Client: The target is a Toll/interleukin-1 receptor domain-containing protein from Eubacteriales, with this sequence: MSRGINIAENYRYRSLNYSNNSKPVVFLSHKSEDKEYVEELGNYLRNAGIDIYLDKNDPVLQRADREGDAQKVTECIEEGILRSDYILCIVSQKTVSSWWVPFEIGYGKKSEKPIASVIKNDITKVPDYLKIEDVILSIEDMNNYIKEITRKHNMVLFESTSTVPQNSGEFITKASYNNKLAKYLRVR

The starting design is a 67-residue minibinder: SFEDFLASADPSTLKLFREIAEIFLAHTRRELAAAPPSEGRRRRALRSYIRYLEAMIEFIRRLEAAQ

Co-folded model of the target and the binder:
Amino acid sequence: MSRGINIAENYRYRSLNYSNNSKPVVFLSHKSEDKEYVEELGNYLRNAGIDIYLDKNDPVLQRADREGDAQKVTECIEEGILRSDYILCIVSQKTVSSWWVPFEIGYGKKSEKPIASVIKNDITKVPDYLKIEDVILSIEDMNNYIKEITRKHNMVLFESTSTVPQNSGEFITKASYNNKLAKYLRVR
Amino acid sequence: SFEDFLASADPSTLKLFREIAEIFLAHTRRELAAAPPSEGRRRRALRSYIRYLEAMIEFIRRLEAAQ
């Protein structure tokens, strides 16, 4: 199984003439303020063989937001969610009031796509609007989330006690303080 | 909370959120109109989202009127 890709950065995957039918796609919903965290989380998913749709890195969406272009913003959100199998909201102290997320959650619910929120370790109280959805509070929770996705899509997944190769497509790392996500998430 | 964020937002942000909600509402209403009666679970989810969007638009309009 090859490493996952970010569909939002690949024009070929974004065109209406192309679809990726072989890998699950996770839509990553976030505000732009935690670039290192978002990148590490995206890499963690991709190392497990999961494709991502990271709307923060979509230059069309970023321009539409700056310009106040509601039609284009809506089109970008719709495209990202429609091309995805799962919706993962990334929540940190900097993004807890993200104004996109309620629309994306509602759109995901009407499309019957599973929704989860991953809570950075700088959050002391989970926002109320997220409490109805699956909440990932730790690396252990993230590993269980990935295990369930890979199981449902008949993927091979190995859990390593040590650092995994950067270009792996079949690995997660045991929930421990040595995990690359430990800087951002609680271990357990 | 999202409501607290909106209450403190400037007029251009409120307008953007309302316009986004109105577009999603129009799209969802079209989906509901096209959904066969046999898809009861899907139709219920669409109606629920419609109610959410209508409530959000009403809330934003009240904030706009207060400015």
């Amino acid at each position: 199984m090859s490493r996952g890709i970010n569909i939002a950065e690949n024009y070929r995957y974004r065109s209406l003439n192309y679809s990726n039918n072989s890998k699950p796609v996770v839509f990553l919903s976030h505000k732009s303020e935690d670039k290192e965290y978002v990148e590490e989380l995206g890499n963690y998913l991709r190392n497990a063989g999961i494709d991502i749709y990271l709307d923060k890195n979509d230059p069309v969406l970023q321009r539409a937001d700056r310009e106040g272009d509601a039609q284009k913003v809506t089109e970008c959100i719709e495209e990202g969610i429609l091309r995805s199998d799962y919706i993962l909201c990334i929540v940190s102290q900097k993004t807890v009031s993200s104004w996109w997320v309620p629309f994306e959650i509602g759109y995901g619910k009407k499309s019957e796509k599973p929704i989860a929120s991953v809570i950075k370790n700088d959050i002391t109280k989970v926002p109320d609007y997220l409490k109805i959805e699956d909440v990932i509070l730790s690396i252990e929770d993230m590993n269980n989330y990935i295990k369930e996705i890979t199981r449902k899509h008949n993927m091979v997944l190995f859990e390593s006690t040590s650092t995994v190769p950067q270009n792996s497509g079949e690995f997660i790392t045991k929930a421990s303080y040595n995990n690359k996500l430990a800087k951002y998430l609680r271990v357990r | 909370s999202f409501e607290d964020f909106l209450a403190s937002a400037d007029p251009s942000t409120l307008k953007l959120f309302r316009e986004i909600a109105e577009i999603f509402l129009a799209h969802t209403r079209r989906e509901l109109a096209a959904a066969p009666p046999s898809e009861g679970r899907r139709r219920r989810a669409l109606r629920s989202y419609i109610r959410y969007l209508e409530a959000m638009i009403e809330f934003i309009r009240r904030l706009e009127a207060a400015q």

How does it sit?

Consultant: All structures and binding outcomes here are computed predictions, not measurements. The binder's second helix lies along target residues A70 to E78, and its second and third helices surround the target's F103. Binder F2 and F5, on the first helix, cover the target's loop residue W99. Binder H27 hydrogen-bonds to target E78, and binder E31 forms a salt bridge with target K110.

Client: The first round is F24M+H27R, both in helix 2. F24 rests against target T74, I77, E78, F103 and Y107, and H27 bonds to E78. What happens?

Consultant: Predicted affinity is lower, and the binder has no reliable placement. Flexible methionine may fill the ring's space poorly, though the arginine could also be responsible.

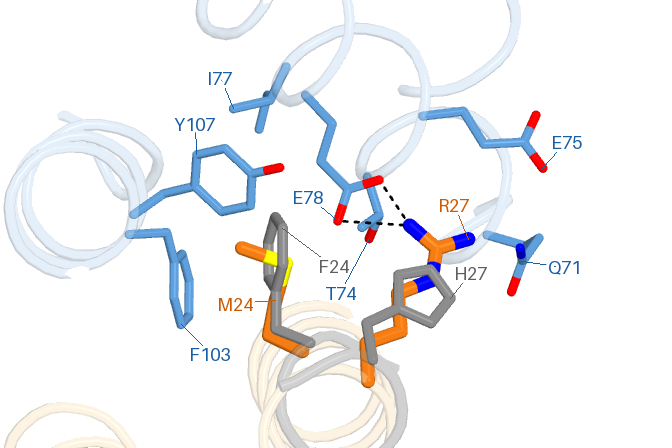
F24M+H27R near target T74, I77, E78, F103 and Y107, with old side chains gray, new ones orange and target residues blue. Throughout, dashed lines are the polar contacts of just the one model drawn; the text goes by what most predictions agree on, which may be fewer bonds.

Client: What about E31M+Y52W? E31 pairs with target K110, while Y52, in helix 3, only grazes P102.

Consultant: Predicted binding is sharply reduced, and the docking becomes uncertain. Methionine cannot make the salt bridge, a plausible cost, but the tryptophan's share is unknown.

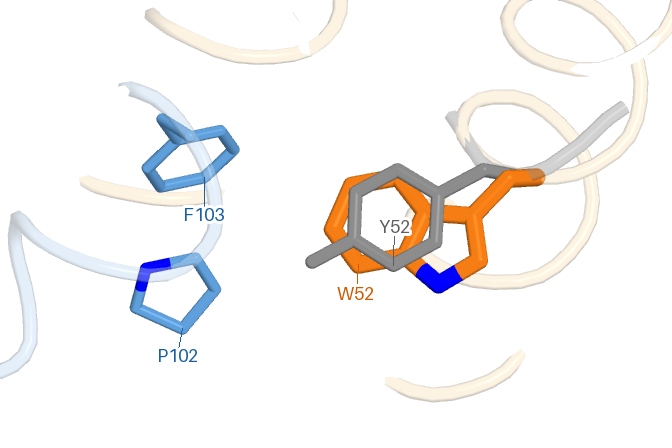
Y52W beside target P102 and F103.

Client: Next comes F5L+R41E. F5 lies on target W99, and R41, in helix 3, just reaches E112.

Consultant: Binding is predicted to be reduced, with no dependable geometry. Leucine gives up an aromatic pairing, and glutamate puts like charges near each other; either might hurt.

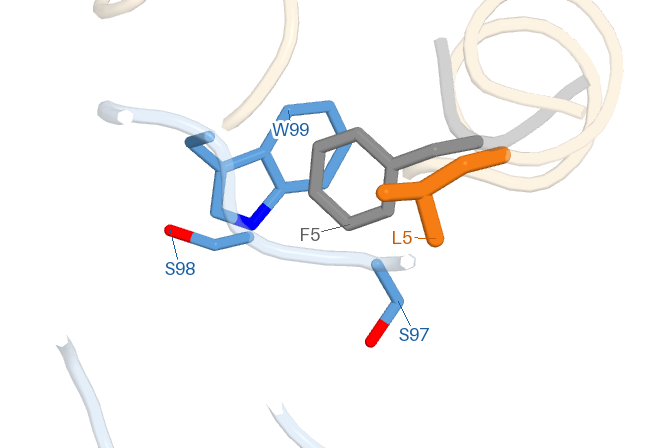
F5L near target S97, S98 and W99.

Client: And E31Y+R41F, replacing the partner of target K110 and the arginine skimming E112?

Consultant: Predicted affinity is much lower, and the arrangement is unresolved. Both replacements remove a charge that complements the nearby target residue, which may explain it.

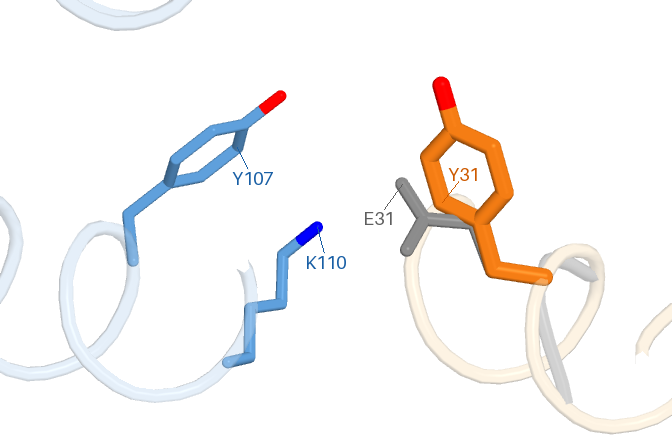
E31Y beside target Y107 and K110.

Client: How does L16Y+I20V fare? In helix 2, L16 touches target G68 and A70, and I20 touches A70, V73 and F103.

Consultant: Predicted binding is improved, so this becomes the running best. Y16 keeps the old contacts, hydrogen-bonds to target D65 and reaches W99 and W100. V20 trades V73 for W100. Binder F2 gains target F103, while binder M56 loses it. Wider coverage of the tryptophans may help, but neither replacement can be credited alone.

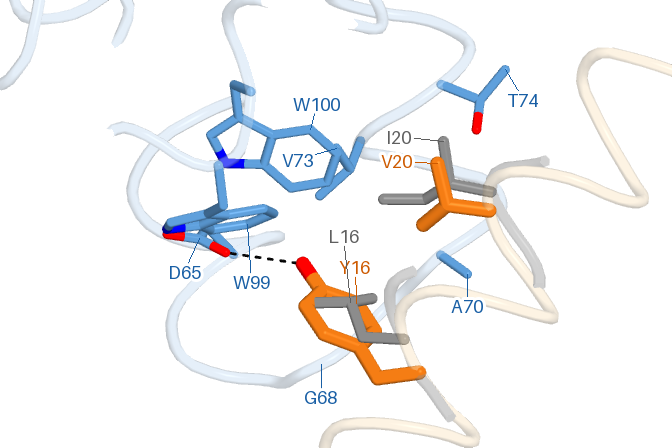
L16Y+I20V among target D65, G68, A70, V73, W99 and W100.

Client: From there, F17Y+L53T? F17 in helix 2 meets target W99 and F103, and L53 in helix 3 also meets F103.

Consultant: Affinity is predicted to be lower, without a trustworthy placement. Both bring hydroxyls into a greasy patch, where shedding water is probably costly.

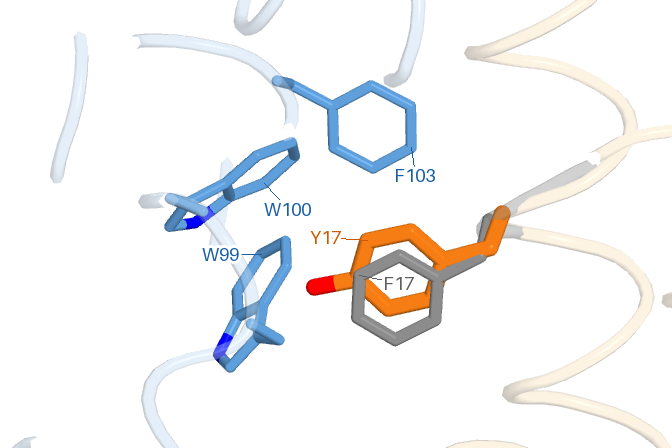
F17Y near target W99, W100 and F103.

Client: What does E31Q do by itself to the pairing with target K110?

Consultant: Predicted binding is greatly reduced, and the complex is left in doubt. Glutamine is about the size of glutamate but neutral, so the charge seems to matter. That fits the methionine and tyrosine variants too.

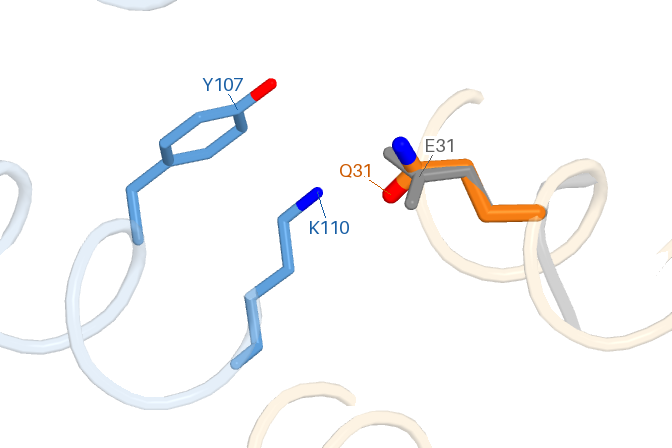
E31Q beside target Y107 and K110.

Client: Now Y16I. The tyrosine bonds to target D65 and touches G68, A70, W99 and W100.

Consultant: Predicted affinity is higher, making this the running best, with V20 retained. I16 contacts target G68, D69, A70 and W100. Binder F17 gains W100, V20 regains V73 and M56 regains F103, which F2 loses. The D65 bond is evidently dispensable; a compact side chain may let its neighbors settle closer.

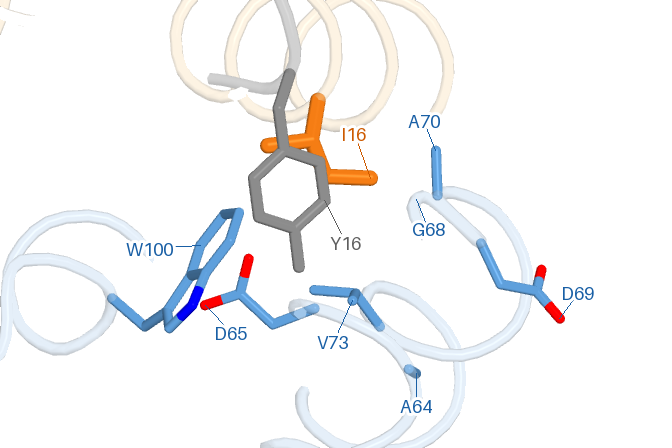
Y16I among target D65, G68, D69, A70 and W100.

Client: What of F5W+V20T? F5 covers target W99, and V20 nestles among A70, V73, W100 and F103.

Consultant: Predicted binding is heavily reduced, with no clear docking. Threonine resembles valine in shape but adds polarity to a hydrophobic spot, and tryptophan may be too bulky at position 5.

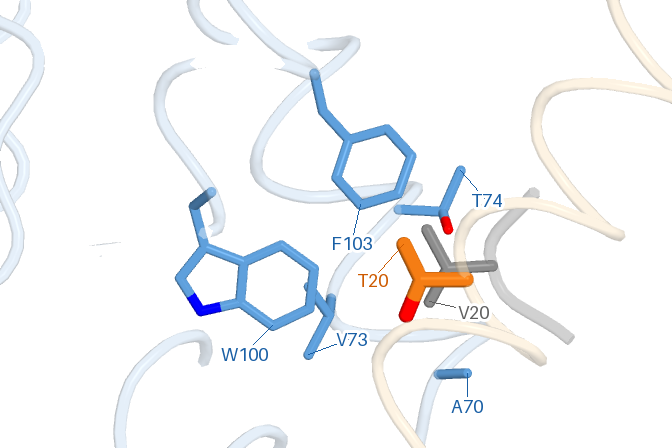
V20T near target A70, V73, W100 and F103.

Client: And Y49W? This helix 3 tyrosine lies against target G106, Y107 and K110.

Consultant: Predicted affinity is far lower, and the binder's position is uncertain. The larger ring seems poorly accommodated with these neighboring residues, though the contacts don't show why.

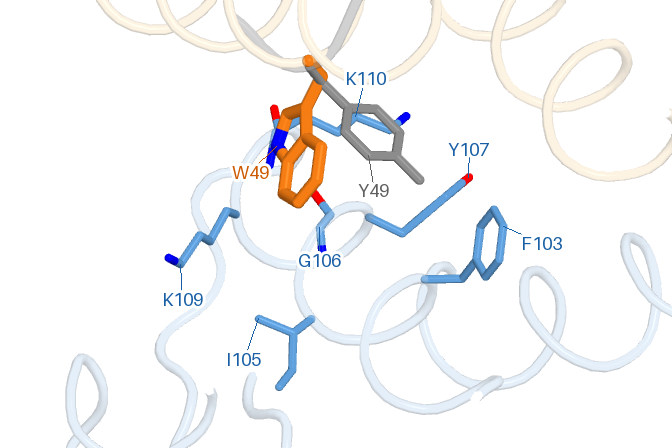
Y49W near target F103, G106, Y107 and K110.

Client: Then F17P+V20R. F17 touches target W99, W100 and F103, and V20 shares the latter two, along with A70 and V73.

Consultant: Binding is predicted to be much reduced, with no credible arrangement. Proline tends to disrupt helices, and arginine would bury a charge, so either could suffice.

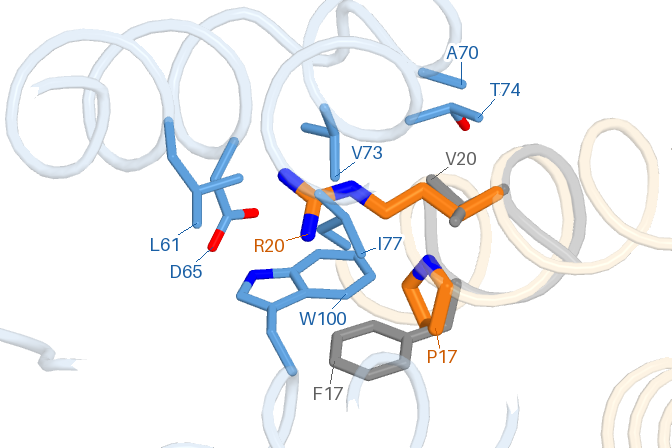
F17P+V20R near target A70, V73, T74 and W100.

Client: What about A21E, where the helix 2 alanine sits against target F103?

Consultant: Predicted affinity is considerably lower, and no placement is convincing. A larger, charged side chain probably has neither room nor a partner beside that ring.

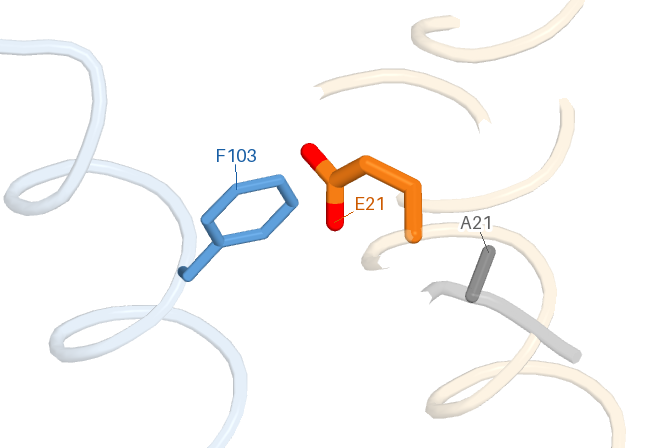
A21E beside target F103.

Client: How about F24L, replacing the ring that spans target T74, I77, E78, F103 and Y107?

Consultant: Predicted binding is strongly reduced. The binder docks differently, with L24 touching only target G106. As with methionine earlier, this suggests the broad ring anchors the binder and hydrophobicity alone is not enough.

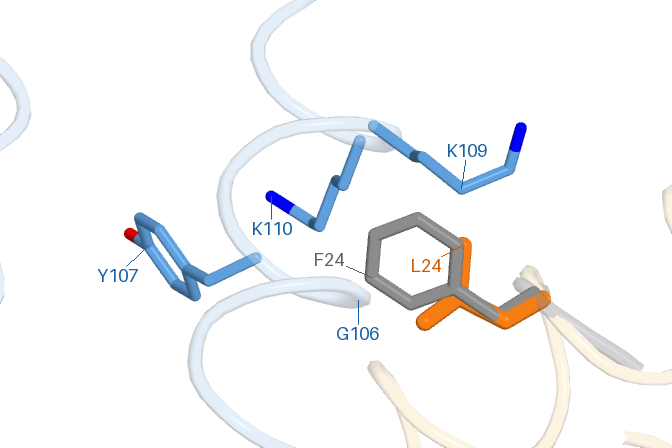
F24L with target G106, Y107, K109 and K110.

Client: And A45E? That helix 3 alanine contacts target K110.

Consultant: Affinity is predicted to be far lower, and the binding mode is unclear. An acid beside lysine sounds attractive, but it may crowd the site or be repelled by target E112.

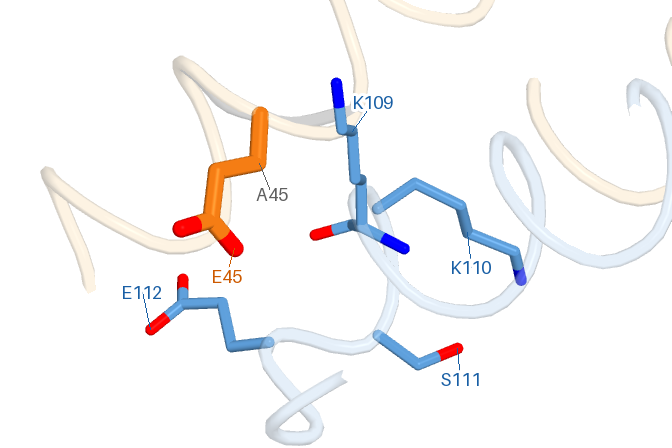
A45E near target K109, K110 and E112.

Client: Next is F5Y+F17W. Both phenylalanines touch target W99, and F17 also meets W100 and F103.

Consultant: Predicted binding is markedly reduced, with the geometry unsettled. Enlarging both rings may overfill the space around W99, though their effects cannot be separated.

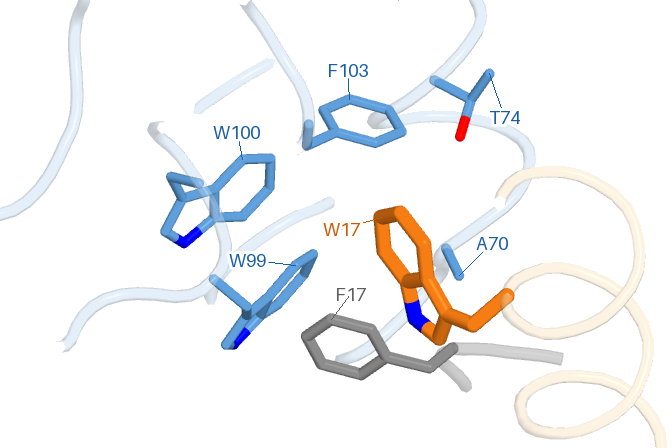
F17W near target W99, W100 and F103.

Client: What happens with E19K+I23L in helix 2? E19 brushes target G68 and A70, while I23 rests on A70, Q71 and T74.

Consultant: Predicted affinity is much lower, and the placement is unreliable. Leucine's different branching or the charge reversal might be responsible; the contacts don't settle it.

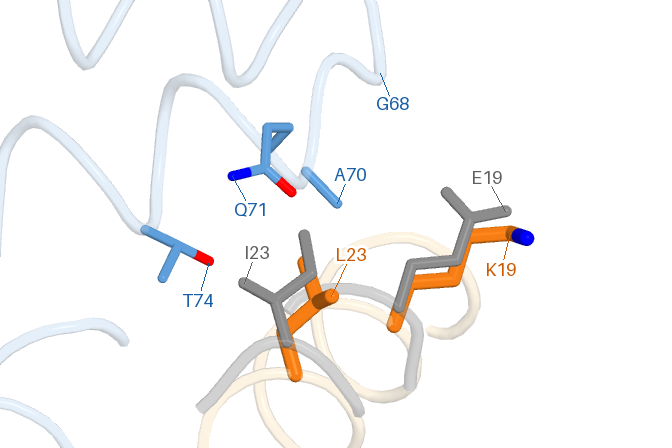
E19K+I23L near target G68, A70, Q71 and T74.

Client: And F2L+T28Y? F2 lies on target W99, and T28, in helix 2, has only glancing contact with K110.

Consultant: Predicted binding is severely reduced, with no firm docking. Leucine may cover W99 less well, or tyrosine may crowd the nearby salt bridge.

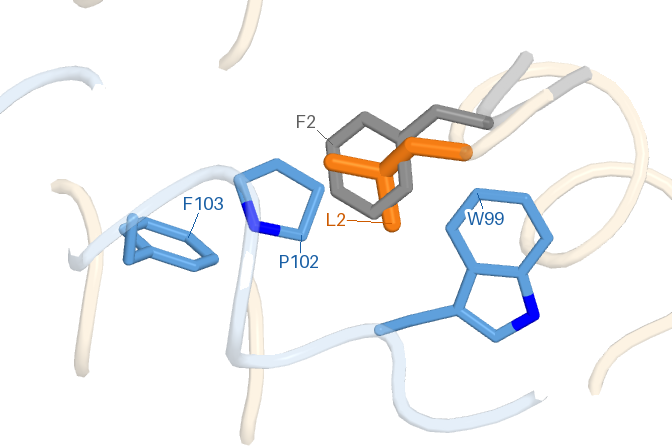
F2L near target W99, P102 and F103.

Client: What about F17I+Y49W? F17 contacts target W99, W100 and F103, and Y49 contacts G106, Y107 and K110.

Consultant: Predicted affinity is far higher, and this becomes the running best. I17 keeps target W99 and F103, while W49 adds F103 to the tyrosine's contacts. Binder I16 and V20 shift from W100 to W99. Since Y49W alone fares badly, its effect depends on position 17: the smaller isoleucine may let the interface adjust to the bigger ring. F17I is never tried alone, so whether W49 itself helps remains open.

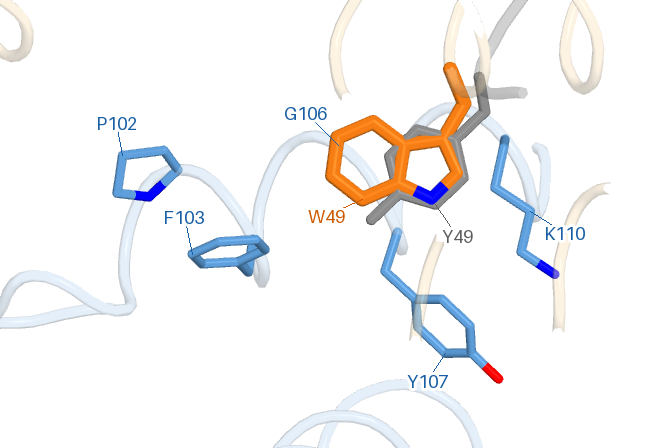
Y49W among target P102, F103, G106, Y107 and K110.

Client: Which design is best overall?

Consultant: That one, carrying L16I+F17I+I20V+Y49W relative to the start. Its predicted binding is greatly improved, and its modelled interface is confident. The sequence is: SFEDFLASADPSTLKIIREVAEIFLAHTRRELAAAPPSEGRRRRALRSWIRYLEAMIEFIRRLEAAQ

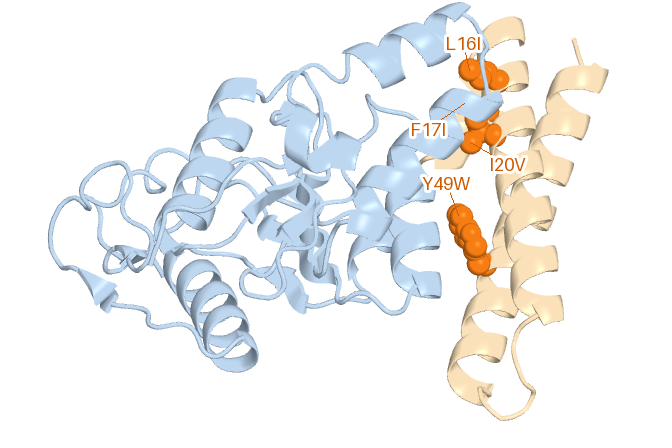
The final complex, with the target pale blue, the binder pale orange and side chains that differ from the start as orange spheres.

Client: So what does this target want from a binder?

Consultant: The predictions favor a snug hydrophobic face around target W99 and F103, with polar contacts at its edge. On the binder, that means compact, branched side chains at 16, 17 and 20, alanine at 21, and phenylalanine at 24 reaching from target T74 to Y107. Position 49 suits an aromatic, with tryptophan favored only alongside I17. Glutamate at 31 supplies the charge for target K110.

The best design also keeps F2 and F5 over target W99, I23 against T74, H27 bonded to E78 and L53 on F103, though these are changed only in pairs, so their individual importance is less certain. Binder L46 and M56 add contacts but go untested.

The predictions disfavor neutralizing E31, losing the ring at 24, and putting glutamate at 21 or 45. More tentatively, they argue against polar groups at 17, 20 or 53, and against proline or larger rings at 17. They favor judging side chain sizes together, since a ring that is unfavorable in one setting can fit when another shrinks.